Editing an antibody Fv against a nucleoredoxin-like protein

The target was nucleoredoxin-like protein 2 isoform X2 from Dinothrombium tinctorium: MDLIENIQLVRKDGTQVSSSEVFSKQLIGFYFGAGWCAPCRIFTTLLADAYNQIKRDGHEFEIIYVSSDQNVQKFQSYFSELHGDWLAIPFRHEAIKALRQRFRIKGVPVLVIIRTDGTVITDEGRADIQAKGVHAFEHWISQAK

The starting Fv, with its heavy chain (HC) and light chain (LC) each numbered sequentially, was: VH: EVQLVESGGGLVQPKGSLKLSCAASGFTFSFYVMNWVRQAPGKGLEWVARIRPKEQGYVTYYADSVKDRFTISRDDSQSMLYLQMNNLKTEDTAMYYCVRGNSPYWGQGTSVTVSS VL: DIQMTQSPASLSASVGETVTITCRASGNIGNELAWFQQKQGKSPQLLVYNANILMDGVPSRFSGSGSGTQYSLKINSLQPEDFGSYYCQHSYTFSLTFGGGTKLEIK

A model of the two together, with the target as the first chain:
Amino acid sequence: MDLIENIQLVRKDGTQVSSSEVFSKQLIGFYFGAGWCAPCRIFTTLLADAYNQIKRDGHEFEIIYVSSDQNVQKFQSYFSELHGDWLAIPFRHEAIKALRQRFRIKGVPVLVIIRTDGTVITDEGRADIQAKGVHAFEHWISQAK
Amino acid sequence: EVQLVESGGGLVQPKGSLKLSCAASGFTFSFYVMNWVRQAPGKGLEWVARIRPKEQGYVTYYADSVKDRFTISRDDSQSMLYLQMNNLKTEDTAMYYCVRGNSPYWGQGTSVTVSS
Amino acid sequence: DIQMTQSPASLSASVGETVTITCRASGNIGNELAWFQQKQGKSPQLLVYNANILMDGVPSRFSGSGSGTQYSLKINSLQPEDFGSYYCQHSYTFSLTFGGGTKLEIK
Repeated sequence: MDLIENIQLVRKDGTQVSSSEVFSKQLIGFYFGAGWCAPCRIFTTLLADAYNQIKRDGHEFEIIYVSSDQNVQKFQSYFSELHGDWLAIPFRHEAIKALRQRFRIKGVPVLVIIRTDGTVITDEGRADIQAKGVHAFEHWISQAK
Repeated sequence: EVQLVESGGGLVQPKGSLKLSCAASGFTFSFYVMNWVRQAPGKGLEWVARIRPKEQGYVTYYADSVKDRFTISRDDSQSMLYLQMNNLKTEDTAMYYCVRGNSPYWGQGTSVTVSS
Repeated sequence: DIQMTQSPASLSASVGETVTITCRASGNIGNELAWFQQKQGKSPQLLVYNANILMDGVPSRFSGSGSGTQYSLKINSLQPEDFGSYYCQHSYTFSLTFGGGTKLEIK
């Protein structure tokens, strides 16, 4: 996935992770959201629960938060308080705009599921999580070729 | 209801060969990364090998201690995991466990003894 | 690959005591750390995953903590059924790397 190549992704505690460490996963989820968005705050909790159980089941899944938060303080507060132990694009990094353009993002929340080779599995990941919870991952894998 | 049942263990002489099997049920086997983990008598747990699902090209990984002697493989149509063990050494004596993914589900194990 | 150093190798404690087992990773493992309990003659059982989340059915006297390279399993108010061996394990890389284990004997 070339759009995030050579980016230092961030954890909730502010430590950095090279984007190359994400490329070994089975699937990656780009989560487009913002703390000012009430539906995002609800969905984030559901996504965190499903994420934890997907990883418990032994699946290699990573989520990368792509923030539309208003400032870095709101980004940090929202990410640290409600998100799972996944990763984020650094606040206002140029990749955020590039990712929105690539996936034609018009609003939030949106969860886009991809293979690490860049193949898009679905842009309806939010609906899948809401309907299937932990079983969303097996649904996505069954659609991969 | 996830079940992993290992078989094929036994007594074998050094430099011999043995093939272990793991029958999986209660889940869609083809979706999961699978592993072999072993435990020598009275010792700790040691990861042996890993195989990724078809969508990741069935890529395999091995512990240095078994590299070039052991081959992990899978048959998704039969929900079977295999470990072909060649050129066996006495230090390969262990209980061998079939493990799904990052270790939430383990089989009961099959015992391998390598002895003259 | 990232190594796990677990300590202590053995531990003797009385019922009702509190014990702590530690694991140090040679590199940051992003909270992809699990704790297992193994009773004599049985397969290992997952207690804690993602560093601090208890499996369903695990008593609340067990807790996991830590981040980065330092992780701990704490057992409050030890019970007779808690004796056995404990292993930490990371899944951050391509392998399932285990710590050396801690044998917990109730005295």

All structures and binding effects here were computed, and would need experiments to confirm them.

The first candidate changed G to Y at LC position 30, in CDR-L1, where glycine had only grazed target R11. Under this edit, the predicted interaction was strongly favoured. The tyrosine lay against R11, probably supplying surface that glycine lacked, though HC contacts also rearranged and HC R50 lost its salt bridge to target E60. This became the parent, the design on which further edits were made.

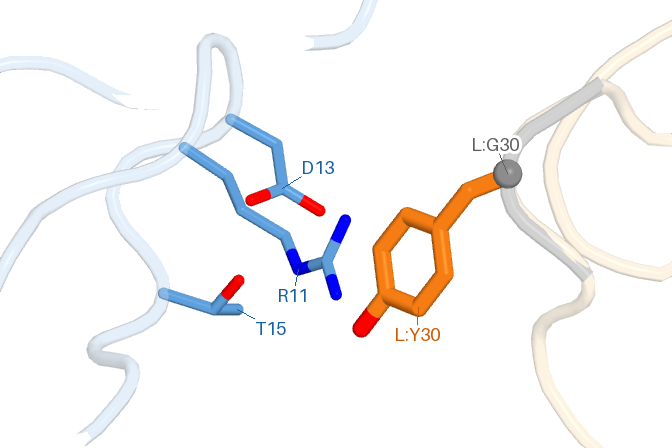
G to Y at LC 30 near target R11, with the old binder overlaid on the new pose (old side chain gray, new orange, target blue). The close-ups each come from a single predicted structure, whose polar contacts are dashed; the discussion ignores those that don't recur across predictions.

Next came Y to H at HC position 32 and I to Q at LC position 53. The tyrosine had touched target D57 and H59 and hydrogen-bonded to E138, while the isoleucine met target N52. This pair weakened the predicted interaction. Histidine kept H59 and the hydrogen bond but packed less, and glutamine hardly reached N52, so either could have been responsible.

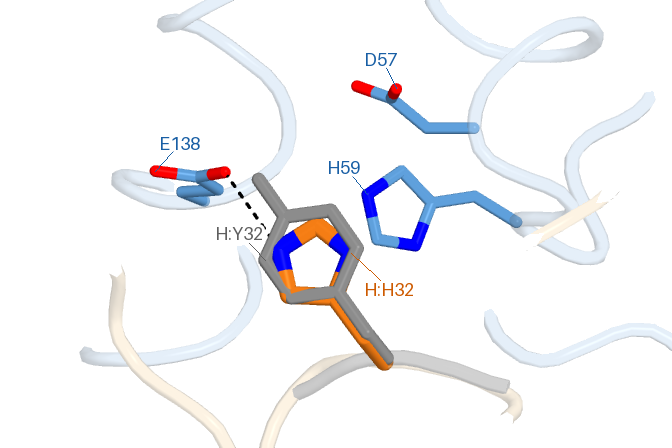
Y to H at HC 32, with target D57, H59 and E138.

The third candidate changed Y to T at LC position 49, a framework site resting against target N52, Q53 and R56. Relative to the parent, computed affinity decreased sharply. Threonine retained only R56 and the binder shifted, suggesting that the broad ring had helped seat the Fv on this helix.

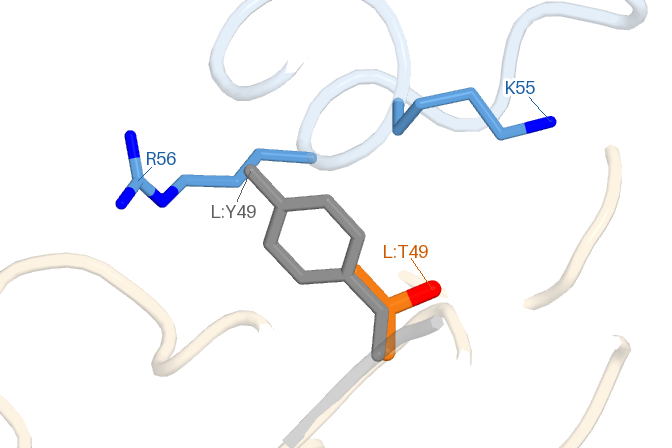
Y to T at LC 49 near target K55 and R56, with the old binder overlaid on the new pose.

The fourth combined E to S at HC position 55, which had brushed target Q26, with P to V at HC position 104, which leaned on target R56. Against the parent, it likely won on binding. Serine gained a hydrogen bond to Q26 and valine kept the R56 contact. The new bond was a plausible cause, but neither edit was tried alone. Both were carried forward.

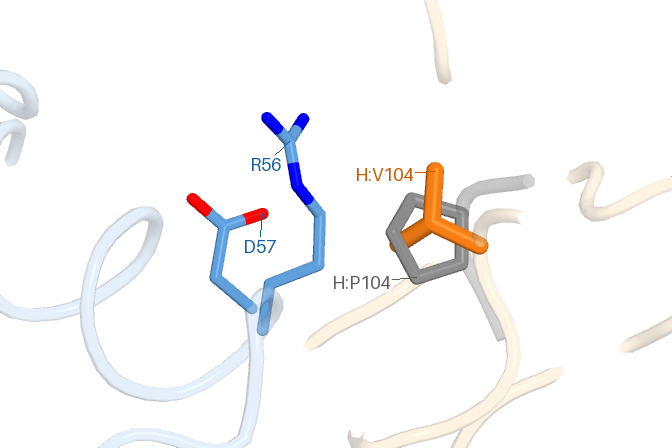
P to V at HC 104, with target R56 and D57.

The fifth changed F to M at HC position 31 and N to G at LC position 28. The phenylalanine had covered target E138, I141 and S142, and the asparagine had skimmed target D13. With these edits, the modelled interaction was disfavoured. Methionine held only E138 and glycine made no lasting contact. Poorer coverage of that helix seemed the likelier cause.

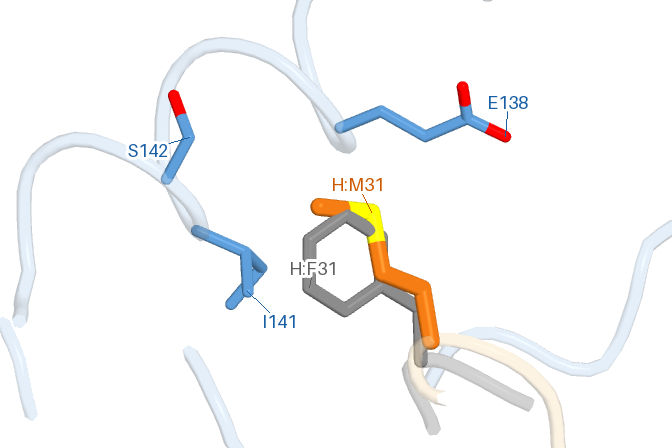
F to M at HC 31, with target E138, I141 and S142.

Then came R to Y at HC position 100, Y to L at LC position 30 and Y to W at LC position 92. The arginine had formed a salt bridge with target D57, and both tyrosines had engaged target R11, LC Y92 by a hydrogen bond. Together the edits greatly weakened predicted binding. The replacements still touched those partners, tryptophan only faintly, but the salt bridge and hydrogen bond vanished, as did the bond from LC N31 to target D85. Any of the three edits could have contributed.

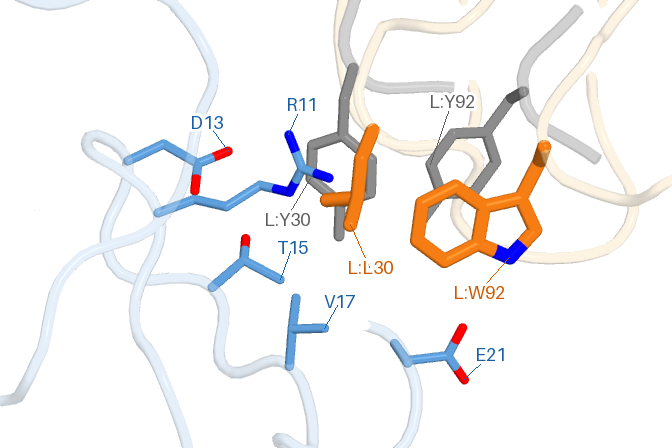
Y to L at LC 30 and Y to W at LC 92, with target R11, D13 and E21.

The seventh candidate edited CDR-H1, with Y to F at HC position 32 and V to F at HC position 33. The tyrosine had contacted target D57, H59 and E138, while the valine just reached target G58 and E60. Predicted affinity fell far below the parent's. HC F33 settled against G58 and E60, but HC F32 kept only H59. Losing the hydroxyl's bond to E138 may have hurt, as may the added bulk next door.

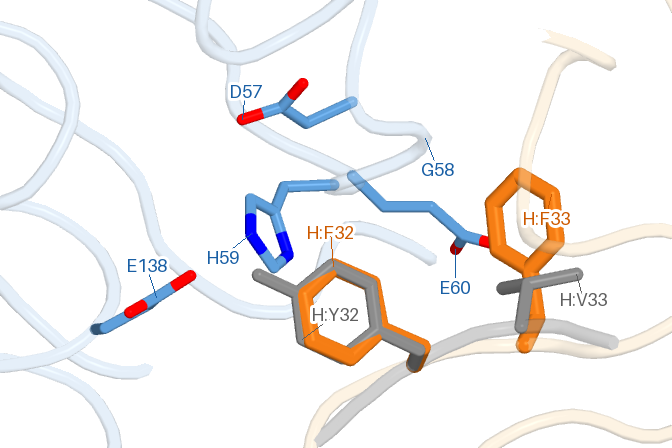
Y to F at HC 32 and V to F at HC 33, with target G58, H59, E60 and E138.

The eighth paired E to Y at LC position 32, which had a salt bridge to target K55, with M to S at LC position 55, which lay against target R56. It likely lost to the parent by a wide margin. The model could not place the binder reliably, so blaming the missing charge or the shorter side chain remained guesswork.

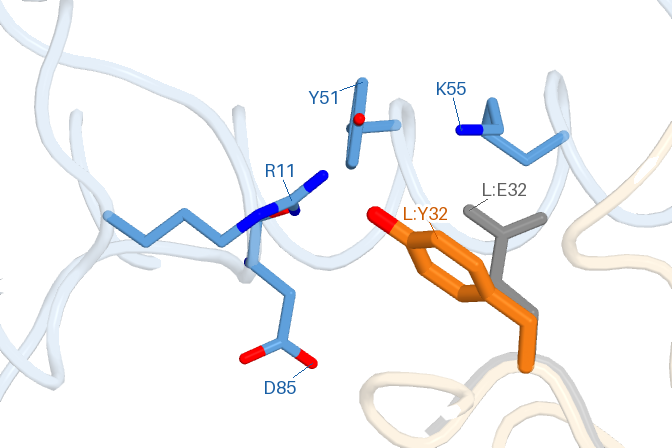
Y replacing E at LC 32 near target K55 and D85, with the variant overlaid on the parent's pose.

The ninth tried Y to L at LC position 30 alone, replacing the ring beside target R11. Under this edit, the predicted interaction was heavily disfavoured. Leucine still met R11, so the contacts did not explain the drop. Since tyrosine beat both glycine and leucine, a flat aromatic face against arginine's charged group was a reasonable explanation.

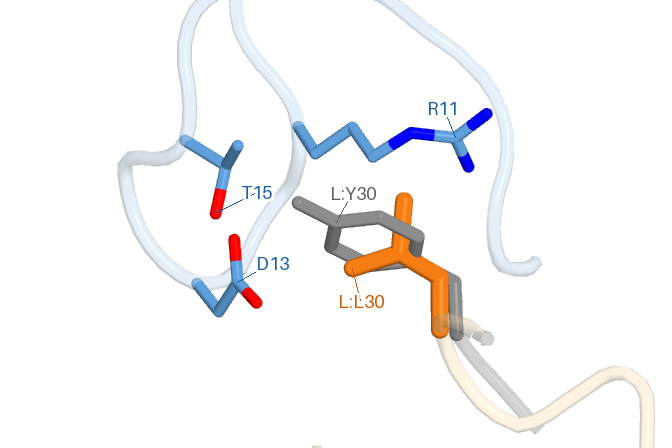
Y to L at LC 30, with target R11, D13 and T15.

The tenth made V to A at HC position 33, N to S at HC position 102 and N to G at LC position 31. The valine had grazed target G58 and E60. HC N102 had bonded to the backbone of target K55 and touched G58, and LC N31 had bonded to target D85. The set weakened computed binding severely. Alanine and glycine made no stable contacts and serine only glancing ones, so the lost hydrogen bonds probably mattered.

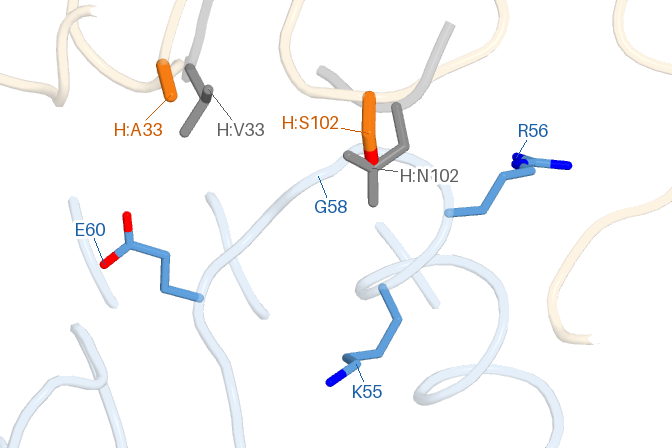
N to S at HC 102 and V to A at HC 33, with target K55, G58 and E60.

Next were T to I at HC position 28, Q to L at HC position 56 and E to D at LC position 32. The threonine had no regular partner, the glutamine had touched target Q26 and bonded to E60 and the S24 backbone, and the glutamate had paired with target K55. Predicted affinity increased over the parent's. Leucine traded the hydrogen bonds for packing against Q26 and E60, aspartate kept the salt bridge, and isoleucine found no partner. A better fit of leucine or aspartate was plausible, though neither was isolated. This became the parent.

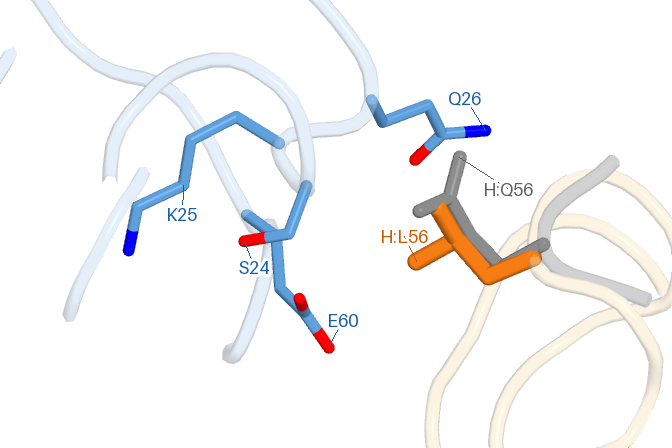
Q to L at HC 56, with target S24, Q26 and E60.

The twelfth changed L to V at HC position 56, R to N at HC position 100 and V to N at HC position 104. On the target, leucine had met Q26 and E60, arginine D57, and valine R56. Against the parent, it likely lost on binding. HC V56 reached only Q26, HC N100 disengaged, and HC N104 hydrogen-bonded to D57. That bond apparently could not offset the lost salt bridge and packing.

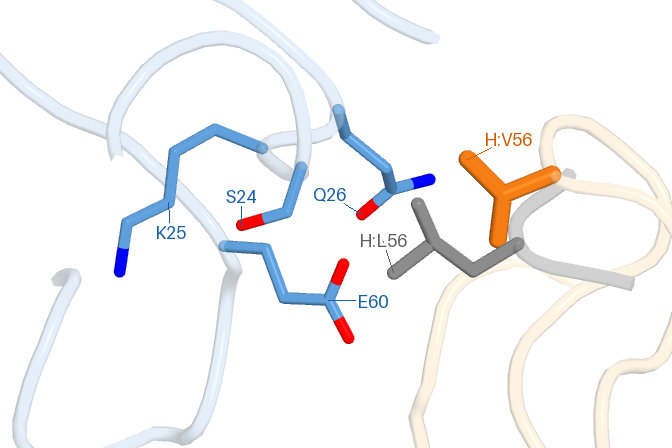
L to V at HC 56, with target Q26 and E60.

Another candidate combined L to A at HC position 56, V to Y at HC position 104 and I to V at LC position 53. Their target partners had been Q26 and E60 for leucine, R56 for valine and N52 for isoleucine. The modelled interaction was strongly disfavoured. Tyrosine kept R56, but alanine lost E60 and the new valine scarcely met N52. LC Y92 also lost its bond to target R11. The shorter side chains perhaps left the interface underfilled.

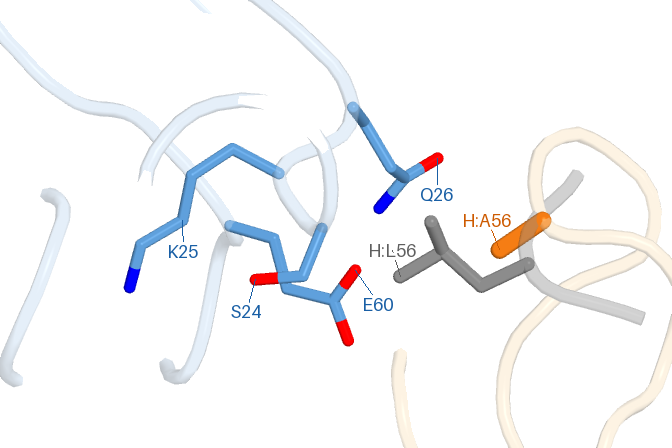
L to A at HC 56, with target Q26 and E60.

The fourteenth made Y to Q at HC position 32, L to N at HC position 56 and D to N at LC position 32. On the target, tyrosine had engaged H59 and E138, leucine Q26 and E60, and aspartate K55. These edits greatly weakened the predicted interaction. No trustworthy arrangement of the complex emerged, leaving the loss of a ring, a nonpolar contact and a charge all as possible causes.

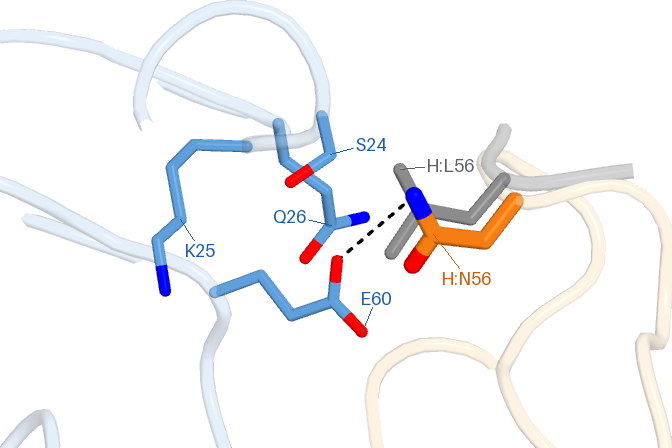
L to N at HC 56, with target Q26 and E60.

The best design was the eleventh candidate, predicted to bind far better than the start. It carried HC I28, S55, L56 and V104, plus LC Y30 and D32: VH: EVQLVESGGGLVQPKGSLKLSCAASGFIFSFYVMNWVRQAPGKGLEWVARIRPKSLGYVTYYADSVKDRFTISRDDSQSMLYLQMNNLKTEDTAMYYCVRGNSVYWGQGTSVTVSS VL: DIQMTQSPASLSASVGETVTITCRASGNIYNDLAWFQQKQGKSPQLLVYNANILMDGVPSRFSGSGSGTQYSLKINSLQPEDFGSYYCQHSYTFSLTFGGGTKLEIK

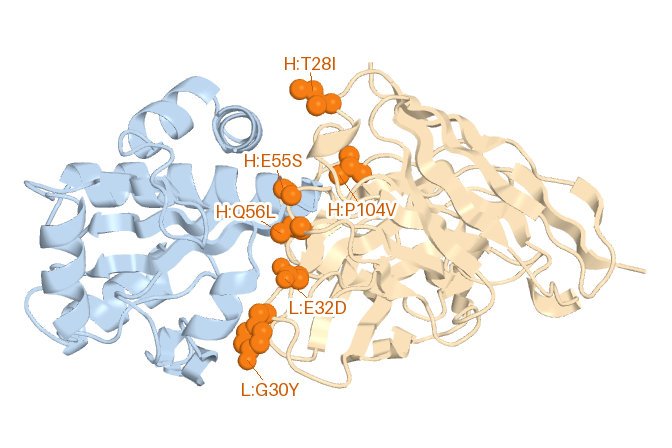
The final complex, with the target pale blue, the binder pale orange and side chains differing from the start as orange spheres.

Overall, the predictions most clearly favoured tyrosine at LC 30, against target R11, and at LC 49, across target N52, Q53 and R56, since single edits tested both. Combined edits suggested keeping aromatic HC F31 and Y32 around target E138, an acid at LC 32 for target K55, and arginine at HC 100 for target D57. They also supported hydrogen-bonding asparagines at HC 102 and LC 31, and HC S55 and L56 beside target Q26. The predictions went against candidates that replaced those rings, neutralised either salt bridge, or trimmed HC L56 or LC I53, although only the two LC tyrosines could be judged individually.